Biochemist: The target is a type 11 methyltransferase from Pseudomonadota, possibly just one domain of it: MGDTMNYSEVFNHRGQPYDMAMQLQPMARSQEFIQVIERAALLPGKRVADIPAGGGYLSDFLPSDCSWHGHEPSIGFTGNMINHGAEIQGADLLPLPWADDSMDVAISLAGLHHLQDKSALFADVRRVVRPGGRFVISDVEAHSPQAIFLDGYVNANNSTGHHGIFLDKSTEEDLASNGWACLSSEYVPFHWIFDDLECMGTFCRLLFDLRSDNLWGTVKAIETQLGVDDLENWKVGMRWGLRTIVVE

The starting design is a 93-residue minibinder: RRRRRDDDVDDMFESLIDDDDDDSPNDREILREFRRRFRDIRRRRRRDGDDDGDDWDDFVEVYAQMREPFRNNRRLLRRLLLSFMRYLDDNDR

Predicted structure:
């Protein structure tokens, strides 16, 4: 199968339901964003590139004294990006729309598993991030419960299918080949957090565009394949986790 | 079971609009406008001969048109979304 849909093809089509989920529960993925922000080691005045930016959701978690610079090739997110003050256009992912050495930090969160050629991205991020600057990659790891869920349940039930190009050993090799030195690579477990199971199921149905199952079927699949924990204040935690790689 | 989907979705909107928290006339107007646009999209589908149209796609399209009213009213968006998803599950046979 050489015909996997690329990032833009997926989200040109499905960016609206994705955005609807994020508007329903804007803090659901807060732990996911915070673990990346913490590893970015931000100081006042840092210029942060967000690639691919999606609907700009990471910007809501960035310290206010840092500047956010998002780049998103999919037109399916353009409406929400305007609300975050970005000038991101539906353009090719590469080349990145920034000058050499113009960014202090780059972040790539949860978008790379839709990209066939990660090496070209890593090279262009190296160009854009100043020498000594940091790149944080956080995405689904191959063979993880999340990868299996995405390529199994989500693939079977969404409108576009799912065939992830997940992070693996080649990812760190590609980073090294493109001028990045690895500072850390770790699996970071966390929760997506919801008010209740109905909100969890609804969020995931919208975020992943799941058309072929009902709410409680989706909730059951999440419980059995990922796991759900009871959290404080009667909230529920869907187990999630990403490989987070920090390079400089 | 074949259902008259127009009656069922109209019942869902009526219940939302008539909620006992209707001290917010702006919320009711937003919901009425959403209903009007949703009905217009479904009516257009019928005229074009698409009887098996997808209420999910119609809903998402109306949300895209009406994103701004919900930006500062997440509680209303939640009520609408959860009610609609229950409607879909109850009537998707």
């Amino acid at each position: 199968m050489g015909d996997t849909m690329n990032y833009s093809e997926v989200f040109n089509h499905r960016g609206q339901p994705y955005d609807m989920a994020m508007q329903l529960q804007p803090m659901a993925r807060s732990q996911e964003f915070i673990q990346v922000i913490e590893r970015a080691a931000l100081l006042p005045g840092k210029r942060v590139a967000d690639i691919p930016a999606g609907g700009g959701y990471l910007s809501d978690f960035l310290p206010s004294d840092c500047s956010w610079h998002g780049h998103e090739p999919s037109i399916g997110f353009t409406g929400n990006m305007i609300n975050h003050g970005a000038e991101i256009q539906g353009a090719d992912l590469l080349p990145l729309p920034w000058a050499d050495d113009s960014m202090d930090v780059a972040i790539s969160l949860a978008g790379l598993h839709h990209l066939q050629d990660k090496s070209a991205l890593f090279a262009d991020v190296r160009r854009v991030v100043r020498p000594g600057g940091r790149f944080v990659i956080s995405d689904v790891e191959a063979h993880s419960p999340q990868a299996i869920f995405l390529d199994g349940y989500v693939n079977a039930n969404n409108s576009t299918g799912h065939h992830g190009i997940f992070l693996d050993k080649s990812t760190e090799e590609d980073l090294a080949s493109n001028g990045w030195a690895c500072l850390s690579s770790e699996y970071v477990p966390f929760h997506w957090i919801f008010d209740d199971l109905e909100c969890m199921g609804t969020f995931c149905r919208l975020l992943f565009d799941l058309r072929s199952d009902n709410l409680w079927g989706t909730v059951k699949a999440i419980e059995t394949q990922l796991g759900v924990d009871d959290l404080e204040n009667w909230k529920v935690g869907m187990r999630w986790g990403l490989r987070t790689i920090v390079v400089e | 079971r074949r259902r008259r989907r127009d009656d069922d979705v109209d019942d869902m909107f009526e219940s939302l609009i008539d909620d006992d928290d209707d001290d917010s006339p702006n919320d009711r107007e937003i919901l009425r406008e959403f209903r009007r646009r949703f009905r217009d999209i479904r009516r257009r589908r019928r005229r074009d001969g698409d009887d098996d149209g997808d209420d999910w796609d119609d809903f998402v399209e109306v949300y895209a048109q009406m994103r701004e009213p919900f930006r500062n009213n997440r509680r209303l968006l939640r009520r609408l979304l959860l009610s609609f998803m229950r409607y879909l599950d109850d009537n998707d046979r």

How does it sit?

Structural biologist: Every structure and binding effect here is a model prediction, not an experimental finding. The binder uses mainly its third and fourth helices. From helix 3, F59, V60 and Y63 gather around the target's M20, while R67 pairs with the target's D19. From helix 4, L81 lies against the target's M20, L24 and L206.

Salt bridges surround those nonpolar contacts. The binder's R78 pairs with the target's D195 and D196, R86 with E198, D89 with R205, and both D54 and D57 with R211.

Biochemist: The binder's W56, in helix 3, rests against the target's R205, L206 and R211. Does W56L hurt or help binding?

Structural biologist: It is predicted to help, and this variant becomes the working design. Leucine keeps only the R211 contact, so the contacts don't explain the gain. Perhaps a smaller hydrophobic side chain fits this spot more comfortably than the rigid indole ring.

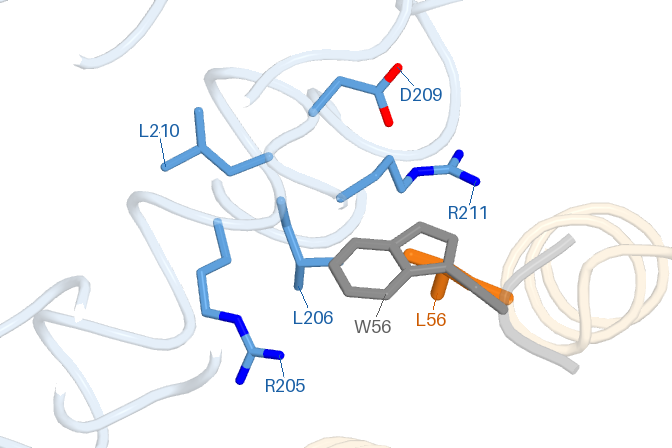
W56L, with the old side chain in gray, the new one in orange and target residues, including R205, L206 and R211, in blue. These views use one predicted model apiece and draw its polar contacts as dashes; the text counts only contacts that most of the models share.

Biochemist: The binder's D54, in a loop, forms a salt bridge with the target's R211. Does D54V strengthen binding?

Structural biologist: No, predicted binding stays about the same, so D54 remains. Valine makes no lasting contact with the target, while the binder's L56 picks up the target's L206. The lost bridge may matter little because D57 also pairs with R211.

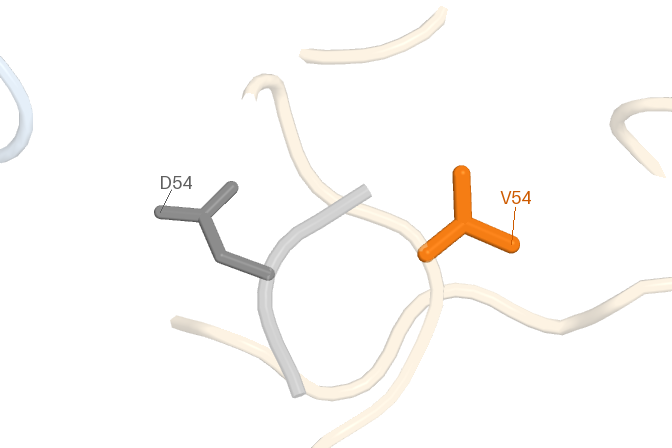
D54V, with the old binder superimposed on the new pose and no target residue near enough to draw.

Biochemist: In the working design, V60 in helix 3 touches the target's Q16, P17 and M20. Suppose we introduce V60I. What happens to binding?

Structural biologist: It stays put in the model, and we keep valine. Isoleucine meets the same residues, and elsewhere the binder's R74 gains a hydrogen bond to the target's Q23. Both side chains are branched and hydrophobic, and the extra carbon apparently finds nothing new to cover.

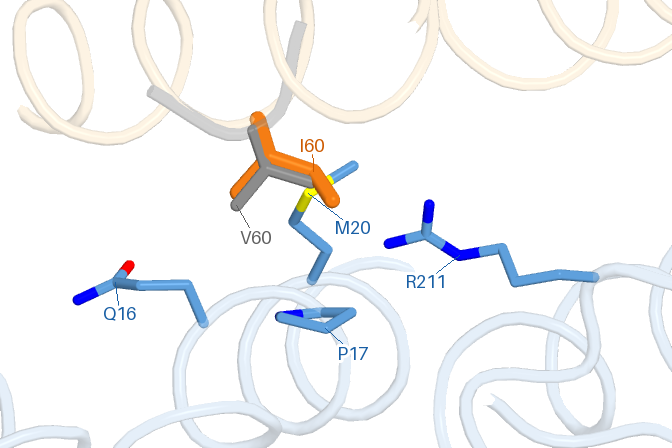
V60I beside the target's Q16, P17, M20 and R211.

Biochemist: R93, at the binder's C terminus, has no persistent target contact. Would R93Q hurt or help?

Structural biologist: Neither, by the prediction, so it isn't carried forward. Glutamine finds no partner either, and the binder's R67 loses a contact with the target's G79. The charge on this end residue seems to count for little.

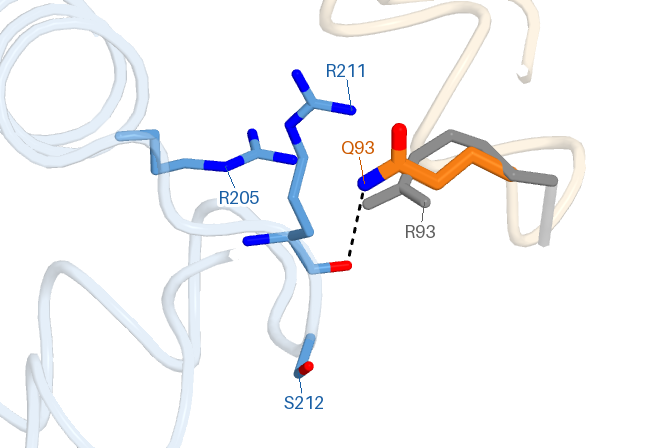
R93Q with the target's R205, R211 and S212.

Biochemist: Back to the binder's D54 and its salt bridge with the target's R211. Does reversing the charge with D54R strengthen binding?

Structural biologist: No, computed binding is about level, and the working design stands. The arginine has no stable target contact, and the binder's R74 again bonds to the target's Q23. A loop may let it avoid the like charge of R211. With valine also tolerated, this bridge looks dispensable.

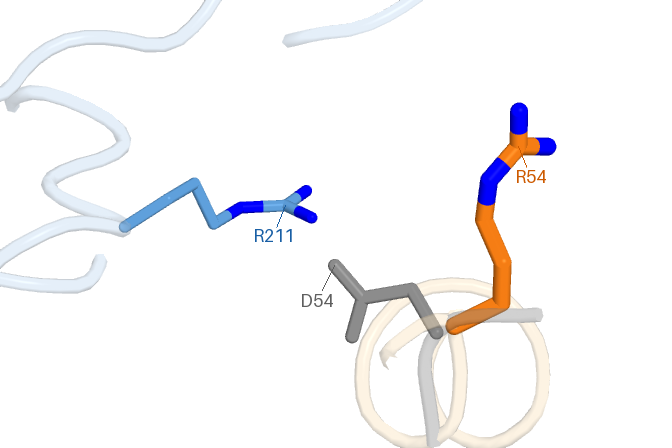
D54R and the target's R211.

Biochemist: The binder's R71, in helix 3, touched the target's N83 at the start but has no consistent contact in the working design. What happens with R71M?

Structural biologist: Predicted binding hardly moves, so arginine stays. Methionine does lie against the target's Q23, but the binder's R78 stops nestling against the target's D195, and its M85 leaves R205. Those changes may offset each other, or all be minor.

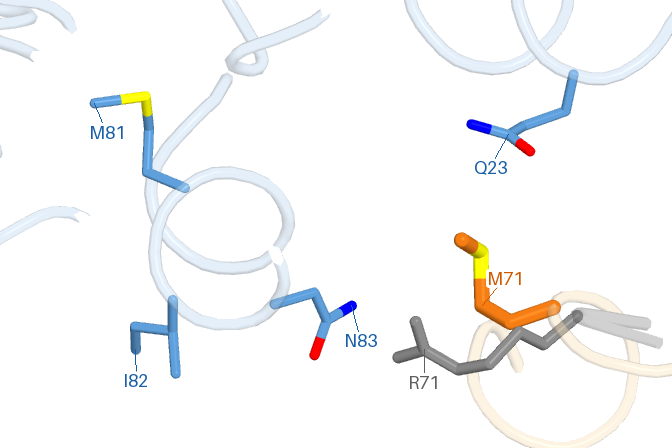
R71M near the target's Q23, M81, I82 and N83.

Biochemist: Would an aromatic ring in place of that unengaged arginine, R71F, hurt or help?

Structural biologist: Neither, in the model, and we leave it out. Phenylalanine settles against nothing on the target. A hydrophobic ring generally pays off when it is buried, and this position appears to offer no pocket.

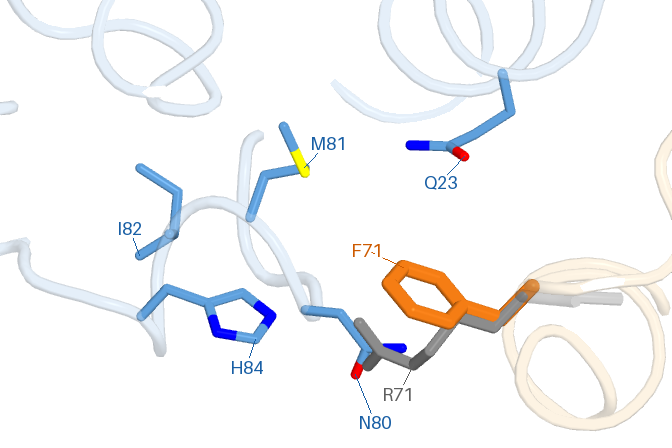
R71F with the target's Q23, N80, M81, I82 and H84.

Biochemist: Histidine is a smaller, polar ring for the same free position. Does R71H strengthen binding?

Structural biologist: No, binding is expected to stay about the same, and R71 remains. Histidine only grazes the target's Q23. That suggests a position on the rim, where side-chain chemistry has little influence.

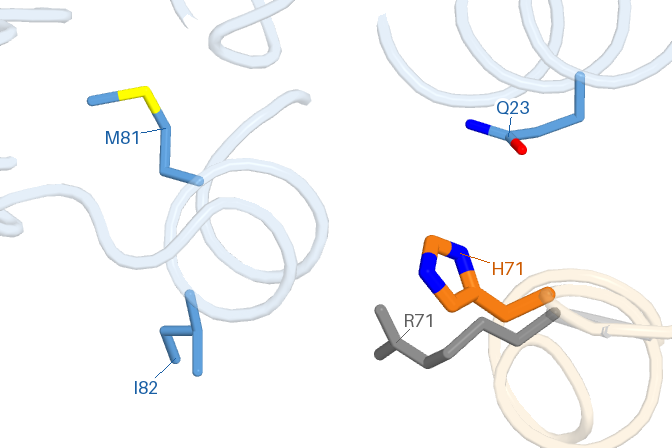
R71H near the target's Q23, M81 and I82.

Biochemist: The binder's A64, in helix 3, sits against the target's Q16. What happens if we introduce A64G?

Structural biologist: Binding holds steady in the prediction, and we retain alanine. Glycine just brushes Q16. Elsewhere the binder's R74 bonds to the target's Q23, and its R78 loses close packing with D195. The methyl group probably contributes little, and glycine's usual cost to a helix isn't evident here.

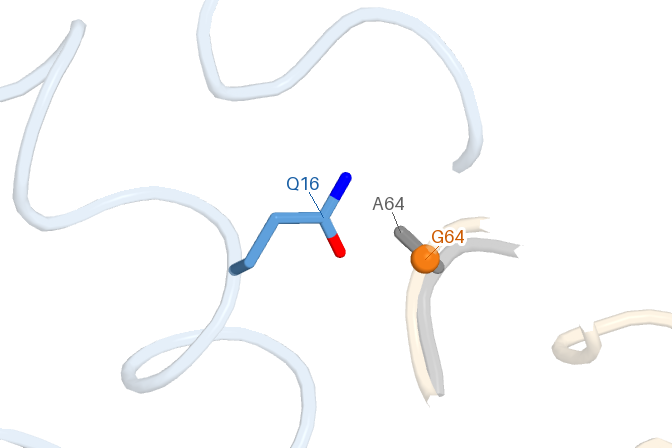
A64G beside the target's Q16.

Biochemist: The binder's D55, early in helix 3, has no regular contact with the target. Does D55L hurt or help?

Structural biologist: It helps predicted binding, so the working design now carries D55L and W56L. The new leucine doesn't engage the target either. Its neighbor L56 gains the target's L206, the binder's M85 loses R205, and the binder's R93 comes near the similarly charged R211.

Those shifts don't readily explain the gain, since the L206 contact also appeared with D54V, to no benefit. The effect may be indirect: leucine favors a helix more than aspartate does, and it thins out a cluster of negative charges on the binder.

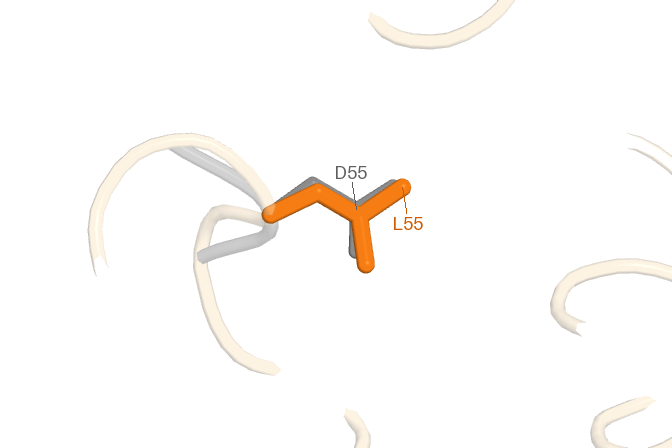
D55L, with no target residue close enough to be shown.

Biochemist: V60 still touches the target's Q16, P17 and M20. Does V60I strengthen binding in this new background?

Structural biologist: No, modelled binding is again about the same, and valine stays. Isoleucine has the same partners as before. In both backgrounds the site seems to accept the extra bulk without rewarding it.

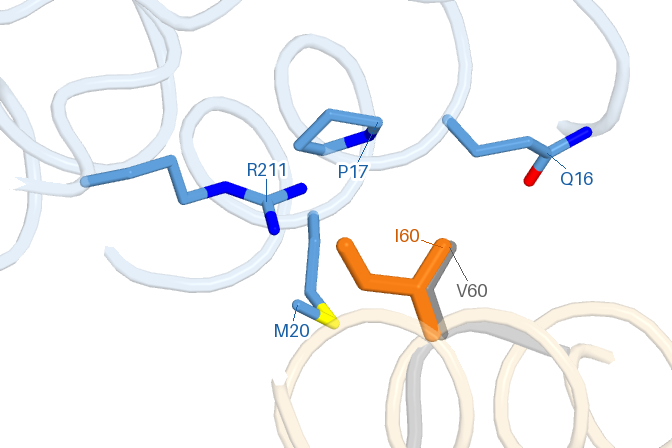
V60I in the design carrying D55L and W56L, with the target's Q16, P17, M20 and R211.

Biochemist: The binder's D57, in helix 3, forms a salt bridge with the target's R211. What happens to binding with D57F?

Structural biologist: Predicted binding drops sharply, so we keep D57. Phenylalanine lies against R211, but the charge pairing is gone. The binder's L56 loses its contact with R211, and R93 no longer sits near that arginine, while the binder's L81 gains the target's T202.

I infer that D57 holds R211 in place for the neighboring contacts, though the ring's bulk could also be to blame. D54 and D57 share a partner, yet only the loop residue looks expendable.

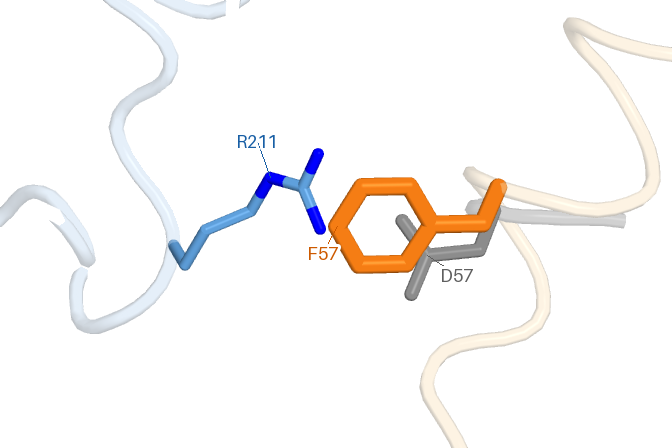
D57F beside the target's R211.

Biochemist: In the working design, Y63 in helix 3 hydrogen-bonds to the target's D19 and leans on M20. Does Y63D hurt or help?

Structural biologist: It hurts in the prediction, and tyrosine remains. Aspartate still touches M20 but loses the hydrogen bond. New contacts from the binder's R78 to the target's C199, and from L81 to T202, don't compensate. The likely trouble is a negative charge close to D19, together with less nonpolar cover for M20.

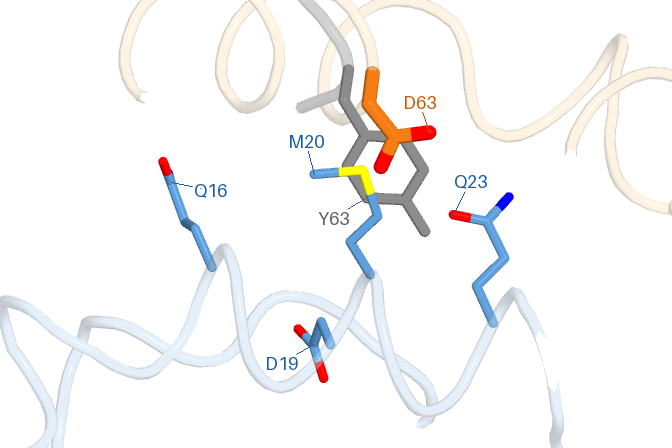
Y63D with the target's Q16, D19, M20 and Q23.

Biochemist: The binder's R74, in helix 4, now hydrogen-bonds to the target's Q23. Does R74Y strengthen binding?

Structural biologist: No, computed binding stays about the same, so it isn't adopted. Tyrosine gives up Q23, rests against the target's L24 and P26, and hydrogen-bonds to Q25 and D195. That looks richer, but exposed hydrogen bonds largely replace bonds to water, which may be why nothing is gained overall.

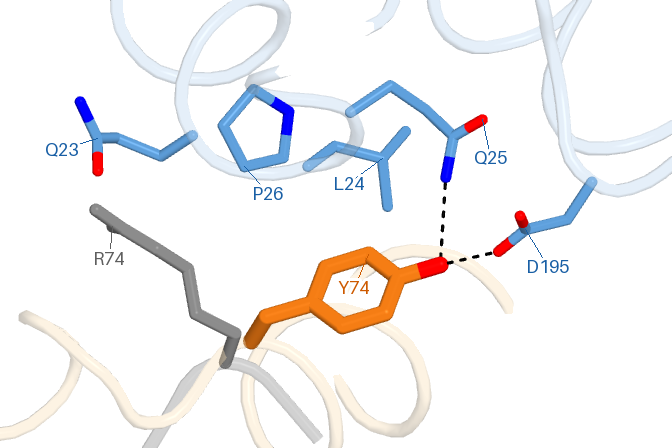
R74Y among the target's Q23, L24, Q25, P26 and D195.

Biochemist: In this working design, R71 touches the target's N83 again. What happens if we introduce R71S?

Structural biologist: Binding is predicted to stay put, and we keep arginine. Serine makes only glancing contact with the target's Q23, while the binder's R67 presses more closely against D19. Like methionine, phenylalanine and histidine, it suggests that little depends on this side chain.

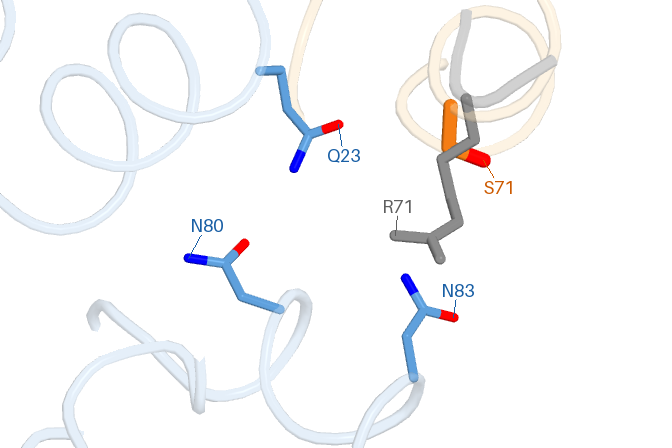
R71S near the target's Q23, N80 and N83.

Biochemist: Which design comes out best overall?

Structural biologist: The one carrying W56L and D55L, which is predicted to bind better than the start and has a confidently modelled interface: RRRRRDDDVDDMFESLIDDDDDDSPNDREILREFRRRFRDIRRRRRRDGDDDGDLLDDFVEVYAQMREPFRNNRRLLRRLLLSFMRYLDDNDR

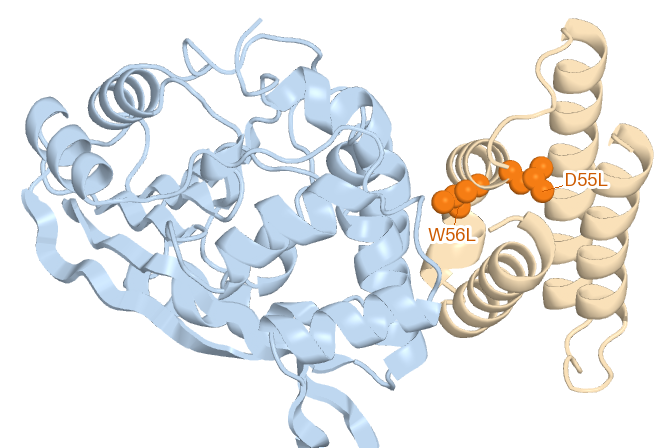
The whole final complex, with the target in pale blue, the binder in pale orange and the side chains that differ from the start as orange spheres.

Biochemist: So what does this target want from a binder?

Structural biologist: The predictions favor an aspartate at binder position 57, facing the target's R211, and a tyrosine at 63, covering M20 and bonding to D19. They prefer leucine to tryptophan at 56, beside the target's L206 and R211, and leucine to aspartate at 55, probably for indirect reasons. Valine or isoleucine serves at 60.

The modelled interface also rests on the binder's F59 and L81 around M20, on L77 and L82, and on salt bridges from R67, R78, R86 and D89, though none of these was varied. Positions 54, 64, 71, 74 and 93 tolerate the substitutions tried without a predicted gain. What the predictions argue against is trading the charge at 57 for a bulky ring, or putting an acid at 63, next to the target's D19.